# Nanobody recognition of a bacterial SH3 domain-containing protein

The target is an SH3 domain-containing protein from Herbihabitans rhizosphaerae.

Target sequence: MSAATQTREVPGVHEVAAVPRGATACYKVTTASLRIREAPNNNAKIVGFLKQGQIVRASTTVTVGFRELGPHRWSGSKFLAAVNAHC

Starting nanobody, numbered sequentially like the target: QVQLVESGGGLVQPGGSLRLSCAASGFTLSSYLMGWFRQDPGKEREFVAALERGSDLTAYADSVKGRFTISRDNAKNTLYLQMNNPKPEDTAVYYCARDKGNSDSLSAPGFAYWGQGTQVTVSS

Backbone model:
Amino acid sequence: MSAATQTREVPGVHEVAAVPRGATACYKVTTASLRIREAPNNNAKIVGFLKQGQIVRASTTVTVGFRELGPHRWSGSKFLAAVNAHC
Amino acid sequence: QVQLVESGGGLVQPGGSLRLSCAASGFTLSSYLMGWFRQDPGKEREFVAALERGSDLTAYADSVKGRFTISRDNAKNTLYLQMNNPKPEDTAVYYCARDKGNSDSLSAPGFAYWGQGTQVTVSS
Repeated sequence: MSAATQTREVPGVHEVAAVPRGATACYKVTTASLRIREAPNNNAKIVGFLKQGQIVRASTTVTVGFRELGPHRWSGSKFLAAVNAHC
Repeated sequence: QVQLVESGGGLVQPGGSLRLSCAASGFTLSSYLMGWFRQDPGKEREFVAALERGSDLTAYADSVKGRFTISRDNAKNTLYLQMNNPKPEDTAVYYCARDKGNSDSLSAPGFAYWGQGTQVTVSS
């Protein structure tokens, strides 16, 4: 039953910082909706979307055009602009 | 041949409701990410909503979230946009389109097979 898929997530205690081990920074989404893929390639399964203006923590390293948002969560770096904001 | 045909547009009162349909032929609709877009005269097509292939994963523009619902009927090979509580600013030509699969962004350049659209007019 997936009606509560979003609520299936345990509180952010467990890996809210489920972010890359390396350095991270805050990025603002610069397009209307940005895909989240489970691997850093355009054939990987889409596991979610980010919306325009959303600020997320992501890797400062770009891997084949993607920034890591966390385990199995990657978004295209072209649409992520670094910002001086708290995330 | 791949075709998408939008229908169901018309005049609607603010606070009413309207359901748009997008009939697909030449491909299985549920095998692709599908999107709804809208366009005001003189402007570019604006993202409205998307529905991922083979799942219930959706995305909505902030301006319509909570009011519009995208869905599909696989037996009819048809995509829908349920428009509840429409506002005058929702007045536009509405289009459905199929994801090309070659962009990270859910913006018009990443979509193809645009139909002629269906006009929705929300009275003021």

All structures and effects described here are computed rather than measured, and real binding may differ.

## The CDR2 and CDR3 loops

The first variant makes the substitution K100R in CDR3. K100 has no assignable partner, because the starting nanobody cannot be placed reliably on the target. Predicted binding is essentially unchanged, and the starting design remains the template. Exchanging one long cation for another leaves the placement just as uncertain.

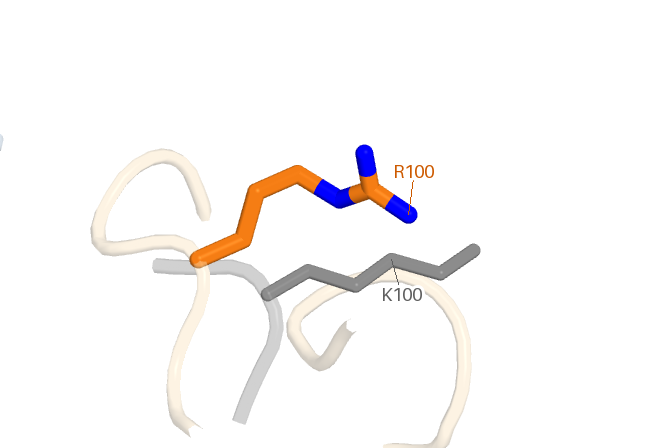
K100R, with no target residue near enough to draw; close-ups show old side chains in gray, new ones in orange and target residues in blue. Here and below, any dashes link polar atoms that lie close in one sampled model; the discussion ignores those that don't recur across predictions.

In CDR2, L57R replaces a leucine, also without defined contacts, by a charged residue. This variant is a poorer predicted binder. Its position on the target remains unresolved, so no particular contact explains the decline.

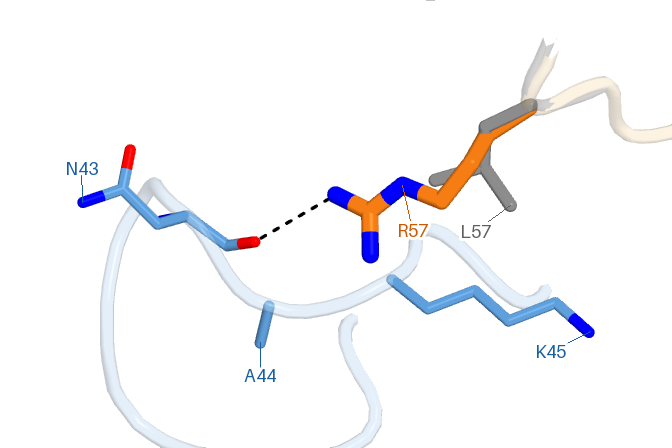
L57R near target N43, A44 and K45, with the old binder laid onto the new pose.

L57M keeps that site hydrophobic, while the accompanying D104T removes a negative charge from CDR3. Neither original residue has a known partner. The calculation disfavors the pair. There is still no dependable complex, and the two effects cannot be separated.

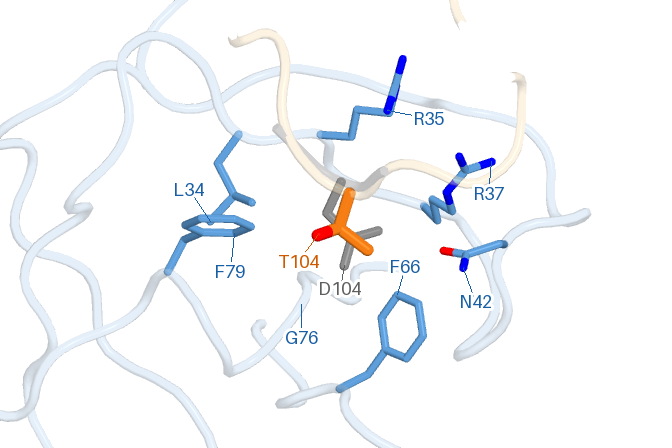
D104T beside target R35, R37, N42 and F66.

D104N, made alone, turns the same unplaced aspartate into its neutral amide. The variant is predicted to bind more tightly and becomes the template. A well-defined complex now appears, in which N104 pairs its backbone with that of target R35, hydrogen bonds to target R37 and N42, and rests against target F66. Unlike aspartate, asparagine can donate as well as accept side-chain hydrogen bonds, and it is probably easier to shelter beside an aromatic ring.

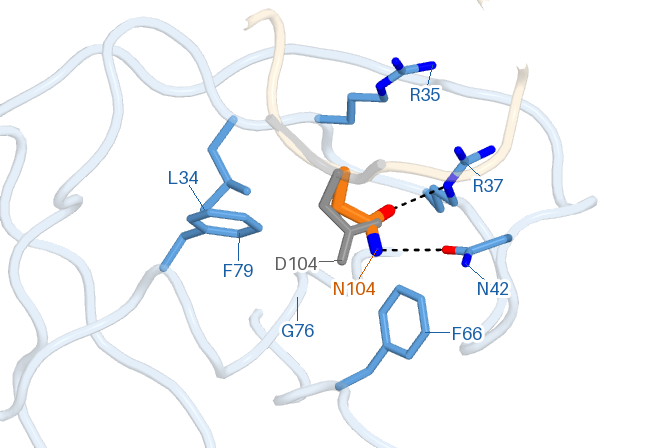
D104N among target R35, R37, N42, F66 and F79.

## The target surface around F49 and R35

A59I and S105V enlarge two small binder residues. A59 in CDR2 lies against target F49, while S105 in CDR3 hydrogen bonds to target T31 and fits against T31 and F79. The result is a large predicted loss, and the template is kept. The complex is no longer well defined. Isoleucine may crowd F49, and valine lacks serine's hydroxyl, but either substitution could be responsible.

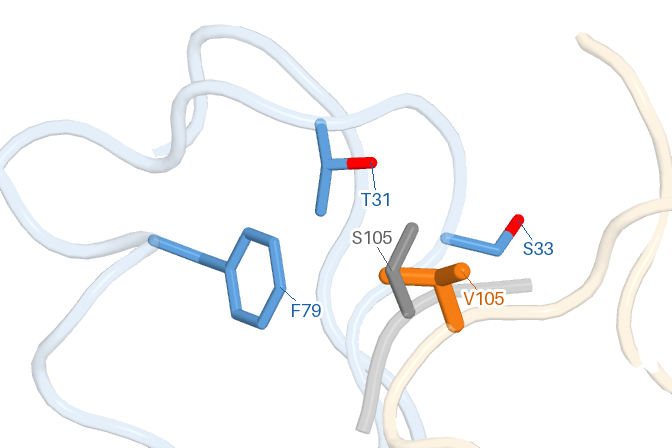
S105V next to target T31, S33 and F79.

Another variant combines E52I with N104T. E52 in CDR2 leans on target I46, and N104 holds its network with target R35, R37, N42 and F66. This nanobody is expected to be a much weaker binder, and it cannot be placed with confidence. Threonine branches close to the backbone and may not reach asparagine's partners, although removing the charge at 52 could matter as well.

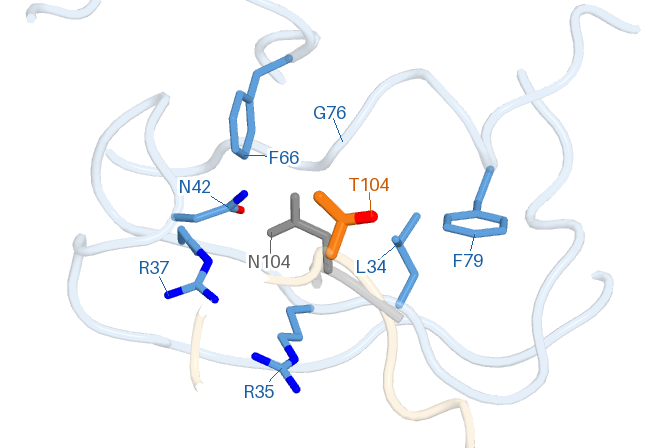
N104T with target R35, R37, N42 and F66.

L57G and D99F alter two different kinds of contact. Binder L57 covers the target stretch I46, V47, G48 and F49, and D99 in CDR3 forms a salt bridge with target R35. The calculation strongly disfavors the variant, whose binding mode becomes uncertain. Glycine has no side chain to cover a hydrophobic patch, and phenylalanine cannot balance arginine's charge, so both plausibly contribute.

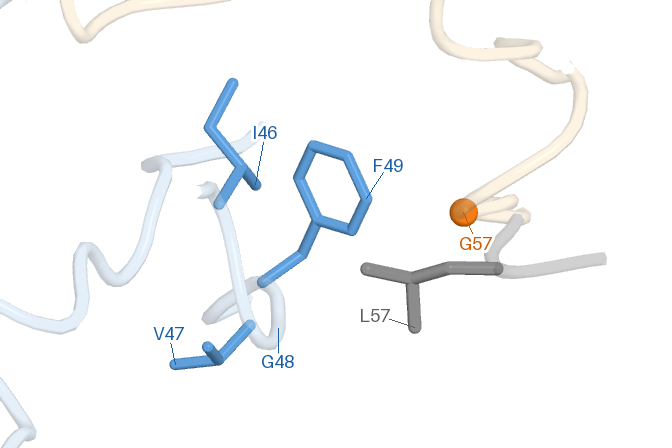
L57G over target I46, V47, G48 and F49.

S103I changes a CDR3 residue that hydrogen bonds to target R35 through its backbone. Predicted binding is far weaker, and the defined arrangement disappears. Isoleucine could in principle make the same backbone bond, so the contacts alone do not explain this. A branched, nonpolar side chain may suit the loop's shape or its polar surroundings poorly.

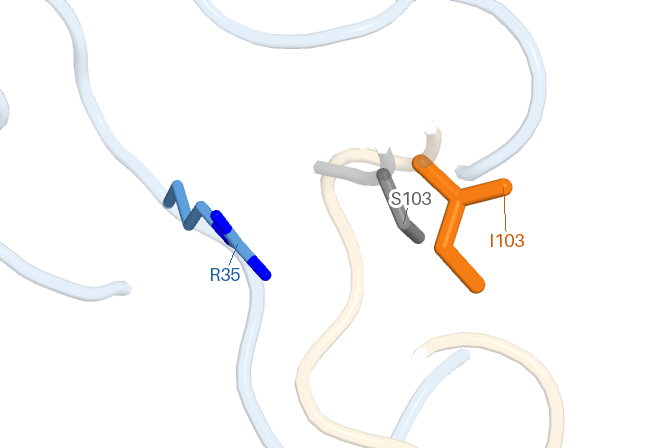
S103I beside target R35.

In the variant carrying L57W and N102G, the leucine on target I46 to F49 becomes tryptophan, and a CDR3 asparagine that only grazes target N42 becomes glycine. It is a much poorer predicted binder, with no reliable placement. The indole may be too large for the leucine's site, or glycine may leave CDR3 too flexible.

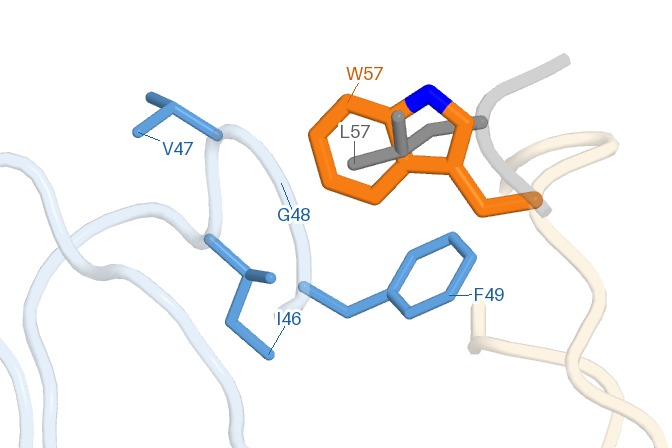
L57W against target I46, V47, G48 and F49.

## CDR3 along the target's R35 strand

S103E and N104H change adjacent residues. Both have backbone bonds to target R35, and N104 also engages target R37, N42 and F66. The pair is favored by the calculation and is carried forward as the new template. Both backbone bonds survive. H104 gives up the hydrogen bonds to R37 and N42 but lies against target F66, G76 and F79. Binder R53 gains a hydrogen bond to the backbone of target N43, and the S105 backbone gains one to target R35, while binder L33 and F47 lose contact with target F49 and S33, respectively. The histidine ring may suit the aromatic site, and glutamate may complement the nearby arginines, though it forms no salt bridge.

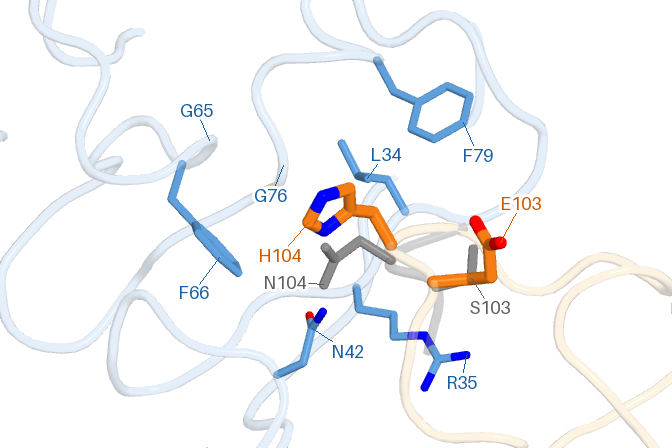
N104H and S103E with target R35, N42, F66, G76 and F79.

H104N takes the histidine off target F66, G76 and F79 and restores asparagine, leaving E103 in place. This is a predicted loss, so the template keeps H104. Asparagine touches the same three residues and recovers its bonds to target R37 and N42, and binder L33 returns to target F49. However, the S105 backbone bond to target R35 is lost. In this background histidine seems to seat the loop better, despite making fewer hydrogen bonds of its own.

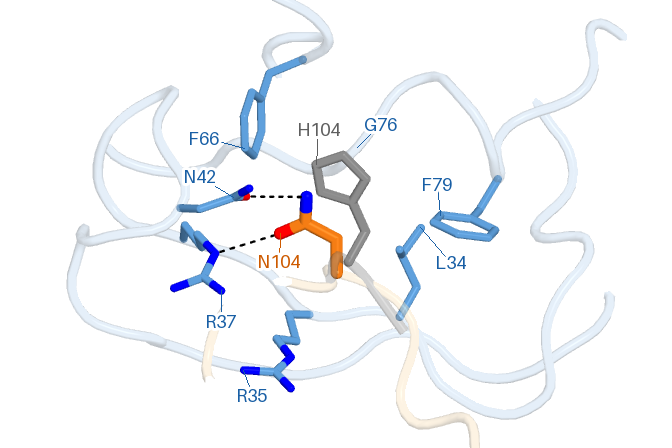
H104N among target R35, R37, N42, F66 and F79.

D99Q puts a longer, neutral amide in place of the aspartate paired with target R35. The variant is predicted to bind more weakly. Q99 still hydrogen bonds to R35, but the charge pairing is gone, which probably accounts for part of the cost. The nanobody also shifts. Its L33 gains contact with target F49, and its framework F47 with target A32 and S33. In CDR2, E52 and R53 lose hydrogen bonds to the target backbone at I46 and N43, and L57 leaves target G48.

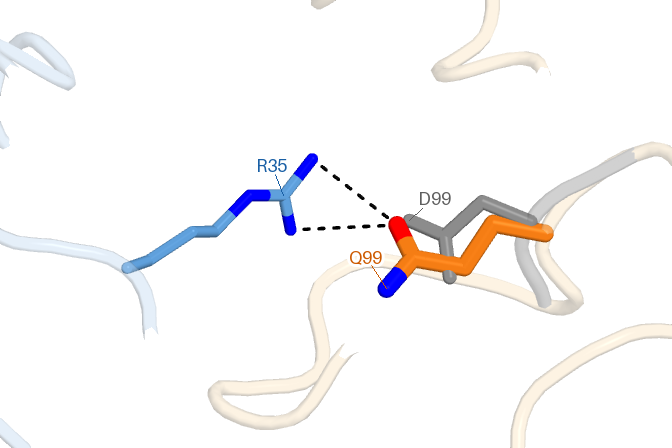
D99Q near target R35, with the old binder laid onto the new pose.

L33I and E103R come together in another variant. L33 in CDR1 lightly brushes target R35, I46 and F49, and E103 has its backbone bond to R35. A much weaker binder is expected, and the model no longer settles on a complex. A positive charge beside target R35 is a likely source of repulsion, though the branching of I33 may also interfere.

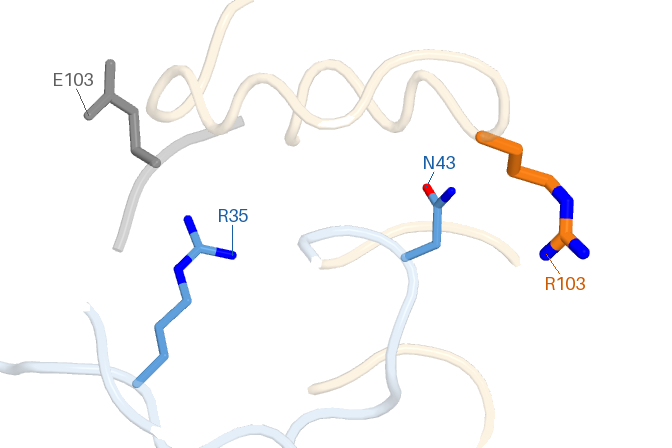
E103R near target R35 and N43, with the variant laid onto the earlier design's pose.

D99E lengthens the acid that pairs with target R35 by one methylene. The calculation disfavors it, and the template is unchanged. The salt bridge persists, and binder L33 and F47 gain the same contacts as with glutamine. An unfavorable approach of binder K65 to target K51 is relieved, but E52 and R53 again lose their bonds to the target backbone. Since both longer residues produce this shift, the extra length probably displaces CDR2 in this template.

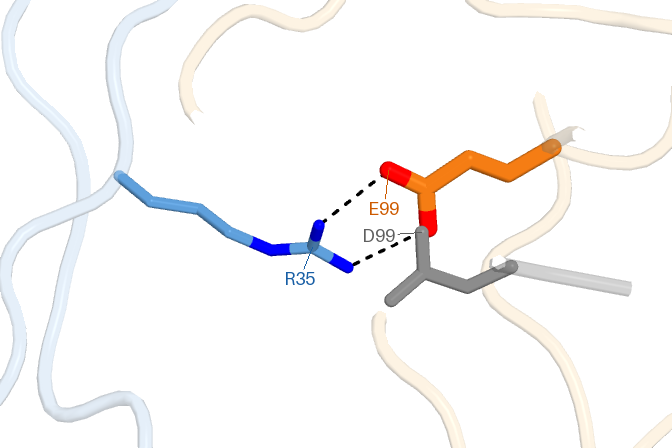
D99E beside target R35.

## Contacts from target T31 to N42

S105G and L106M act further along CDR3. S105 hydrogen bonds to target T31, S33 and R35 and nestles against T31 and F79. L106 pairs its backbone with target S33 and lies on S33 and F49. The predicted loss is large, and no trustworthy complex remains. Removing the hydroxyl and introducing two more flexible residues may loosen a segment that must lie closely along the target strand.

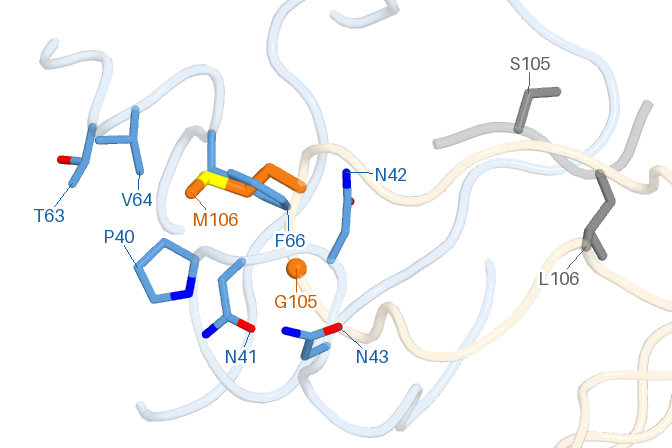
L106M and S105G with target residues including N41, N42 and F66, the variant laid onto the earlier design's pose.

D99E and H104N are now combined, changing both the salt bridge to target R35 and the ring against target F66, G76 and F79. Although each was disfavored alone, together they give a better predicted binder, which becomes the template. E99 keeps the salt bridge, while N104 keeps the backbone pairing, bonds to target R37 and N42, and touches F66. Binder L33 now lies against target R35 and F49, and binder F47 against target A32. The CDR2 bonds to the backbone of target I46 and N43 are lost, as is the contact of L57 with target G48. The longer acid and the smaller residue at 104 may suit the same slightly shifted fit, though the contacts do not establish why.

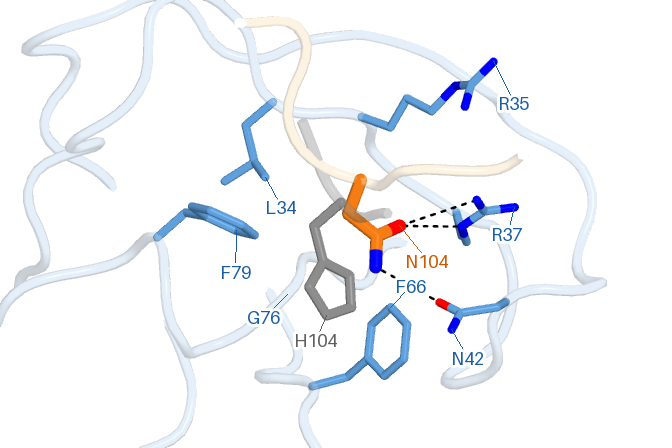
H104N, made together with D99E, among target R35, R37, N42 and F66.

L33M and S105P replace the leucine on target R35 and F49 and the serine that bonds to target T31 beside F79. This variant is predicted to bind far more weakly, and its placement becomes unreliable. Proline removes both the hydroxyl and the backbone NH and restricts the loop's shape, making it the likelier cause, but methionine is not tested separately.

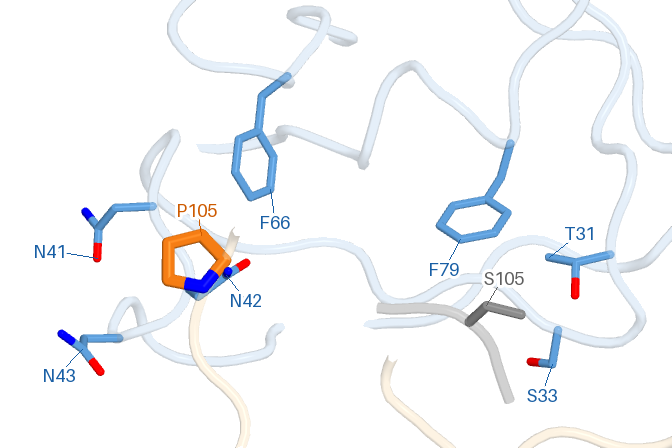
S105P with target residues including T31, S33 and F79, the variant laid onto the earlier design's pose.

E99S and N102S shorten two CDR3 side chains. E99 forms the salt bridge to target R35, and N102 in this template hydrogen bonds to target R37 and the backbone of target N42. The variant is a poorer predicted binder and is not retained. The complex holds, but S99 only skims R35, and S102 makes slight contact with R35, R37 and N42. Binder G101 gains a backbone bond to R35 and L57 regains target G48, while a like-charge approach of binder R53 to R35 gives way to one between binder K65 and target K51. The serines are probably too short to replace the lost polar contacts.

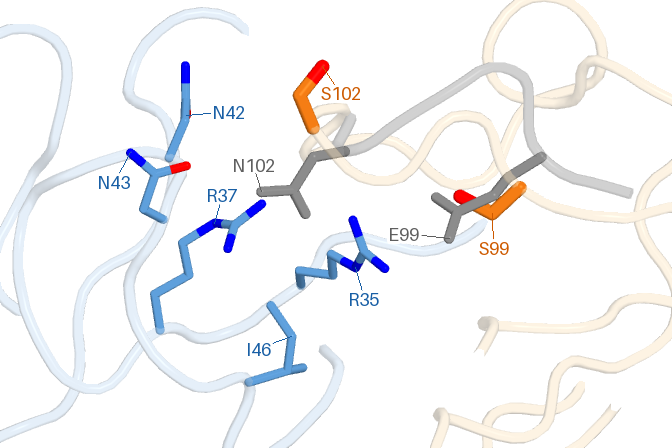
N102S and E99S near target R35, R37 and N42.

## The interface as a whole

The best design carries D99E, S103E and D104N. It is a far better predicted binder than the starting nanobody, with a confidently modelled interface.

Its sequence is: QVQLVESGGGLVQPGGSLRLSCAASGFTLSSYLMGWFRQDPGKEREFVAALERGSDLTAYADSVKGRFTISRDNAKNTLYLQMNNPKPEDTAVYYCAREKGNENSLSAPGFAYWGQGTQVTVSS

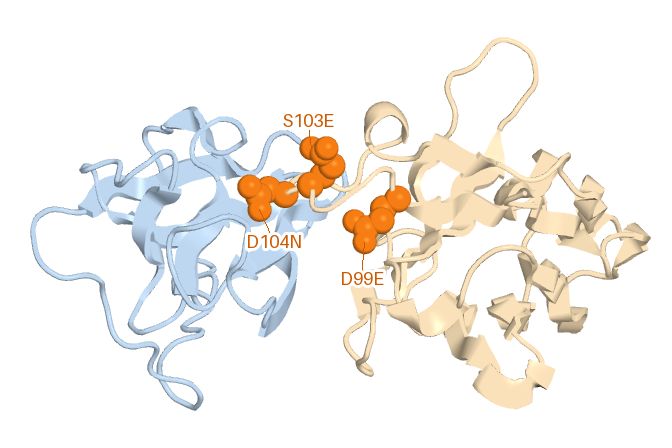
The whole final complex, with the target in pale blue, the binder in pale orange and side chains that differ from the start as orange spheres.

The predictions favor a CDR3 that runs along the target strand, with backbone bonds from binder residues 103 and 104 to target R35 and from L106 to target S33. Target R35 is the center of recognition, forming salt bridges with binder E52 and E99. Position 99 is best kept acidic, with its length matched to position 104: aspartate goes with histidine, and glutamate with asparagine in the best combination. Position 103 accepts serine or glutamate, N102 reaches target R37 and N42, and the small hydroxyl side chain of S105 suits target T31 and F79.

Beside this polar core, the models favor modest hydrophobic side chains. Binder L33, A59 and L106 gather around target F49, and L57 covers target I46 and V47. The framework adds F47 against target A32 and S33, and D62 in a salt bridge with target K51.

The calculations argue against aspartate at 104, isoleucine at 103 and loss of the acid at 99. Paired substitutions also suggest avoiding arginine at 103, threonine at 104, replacement of S105 and large size changes at 57, although their individual effects remain uncertain.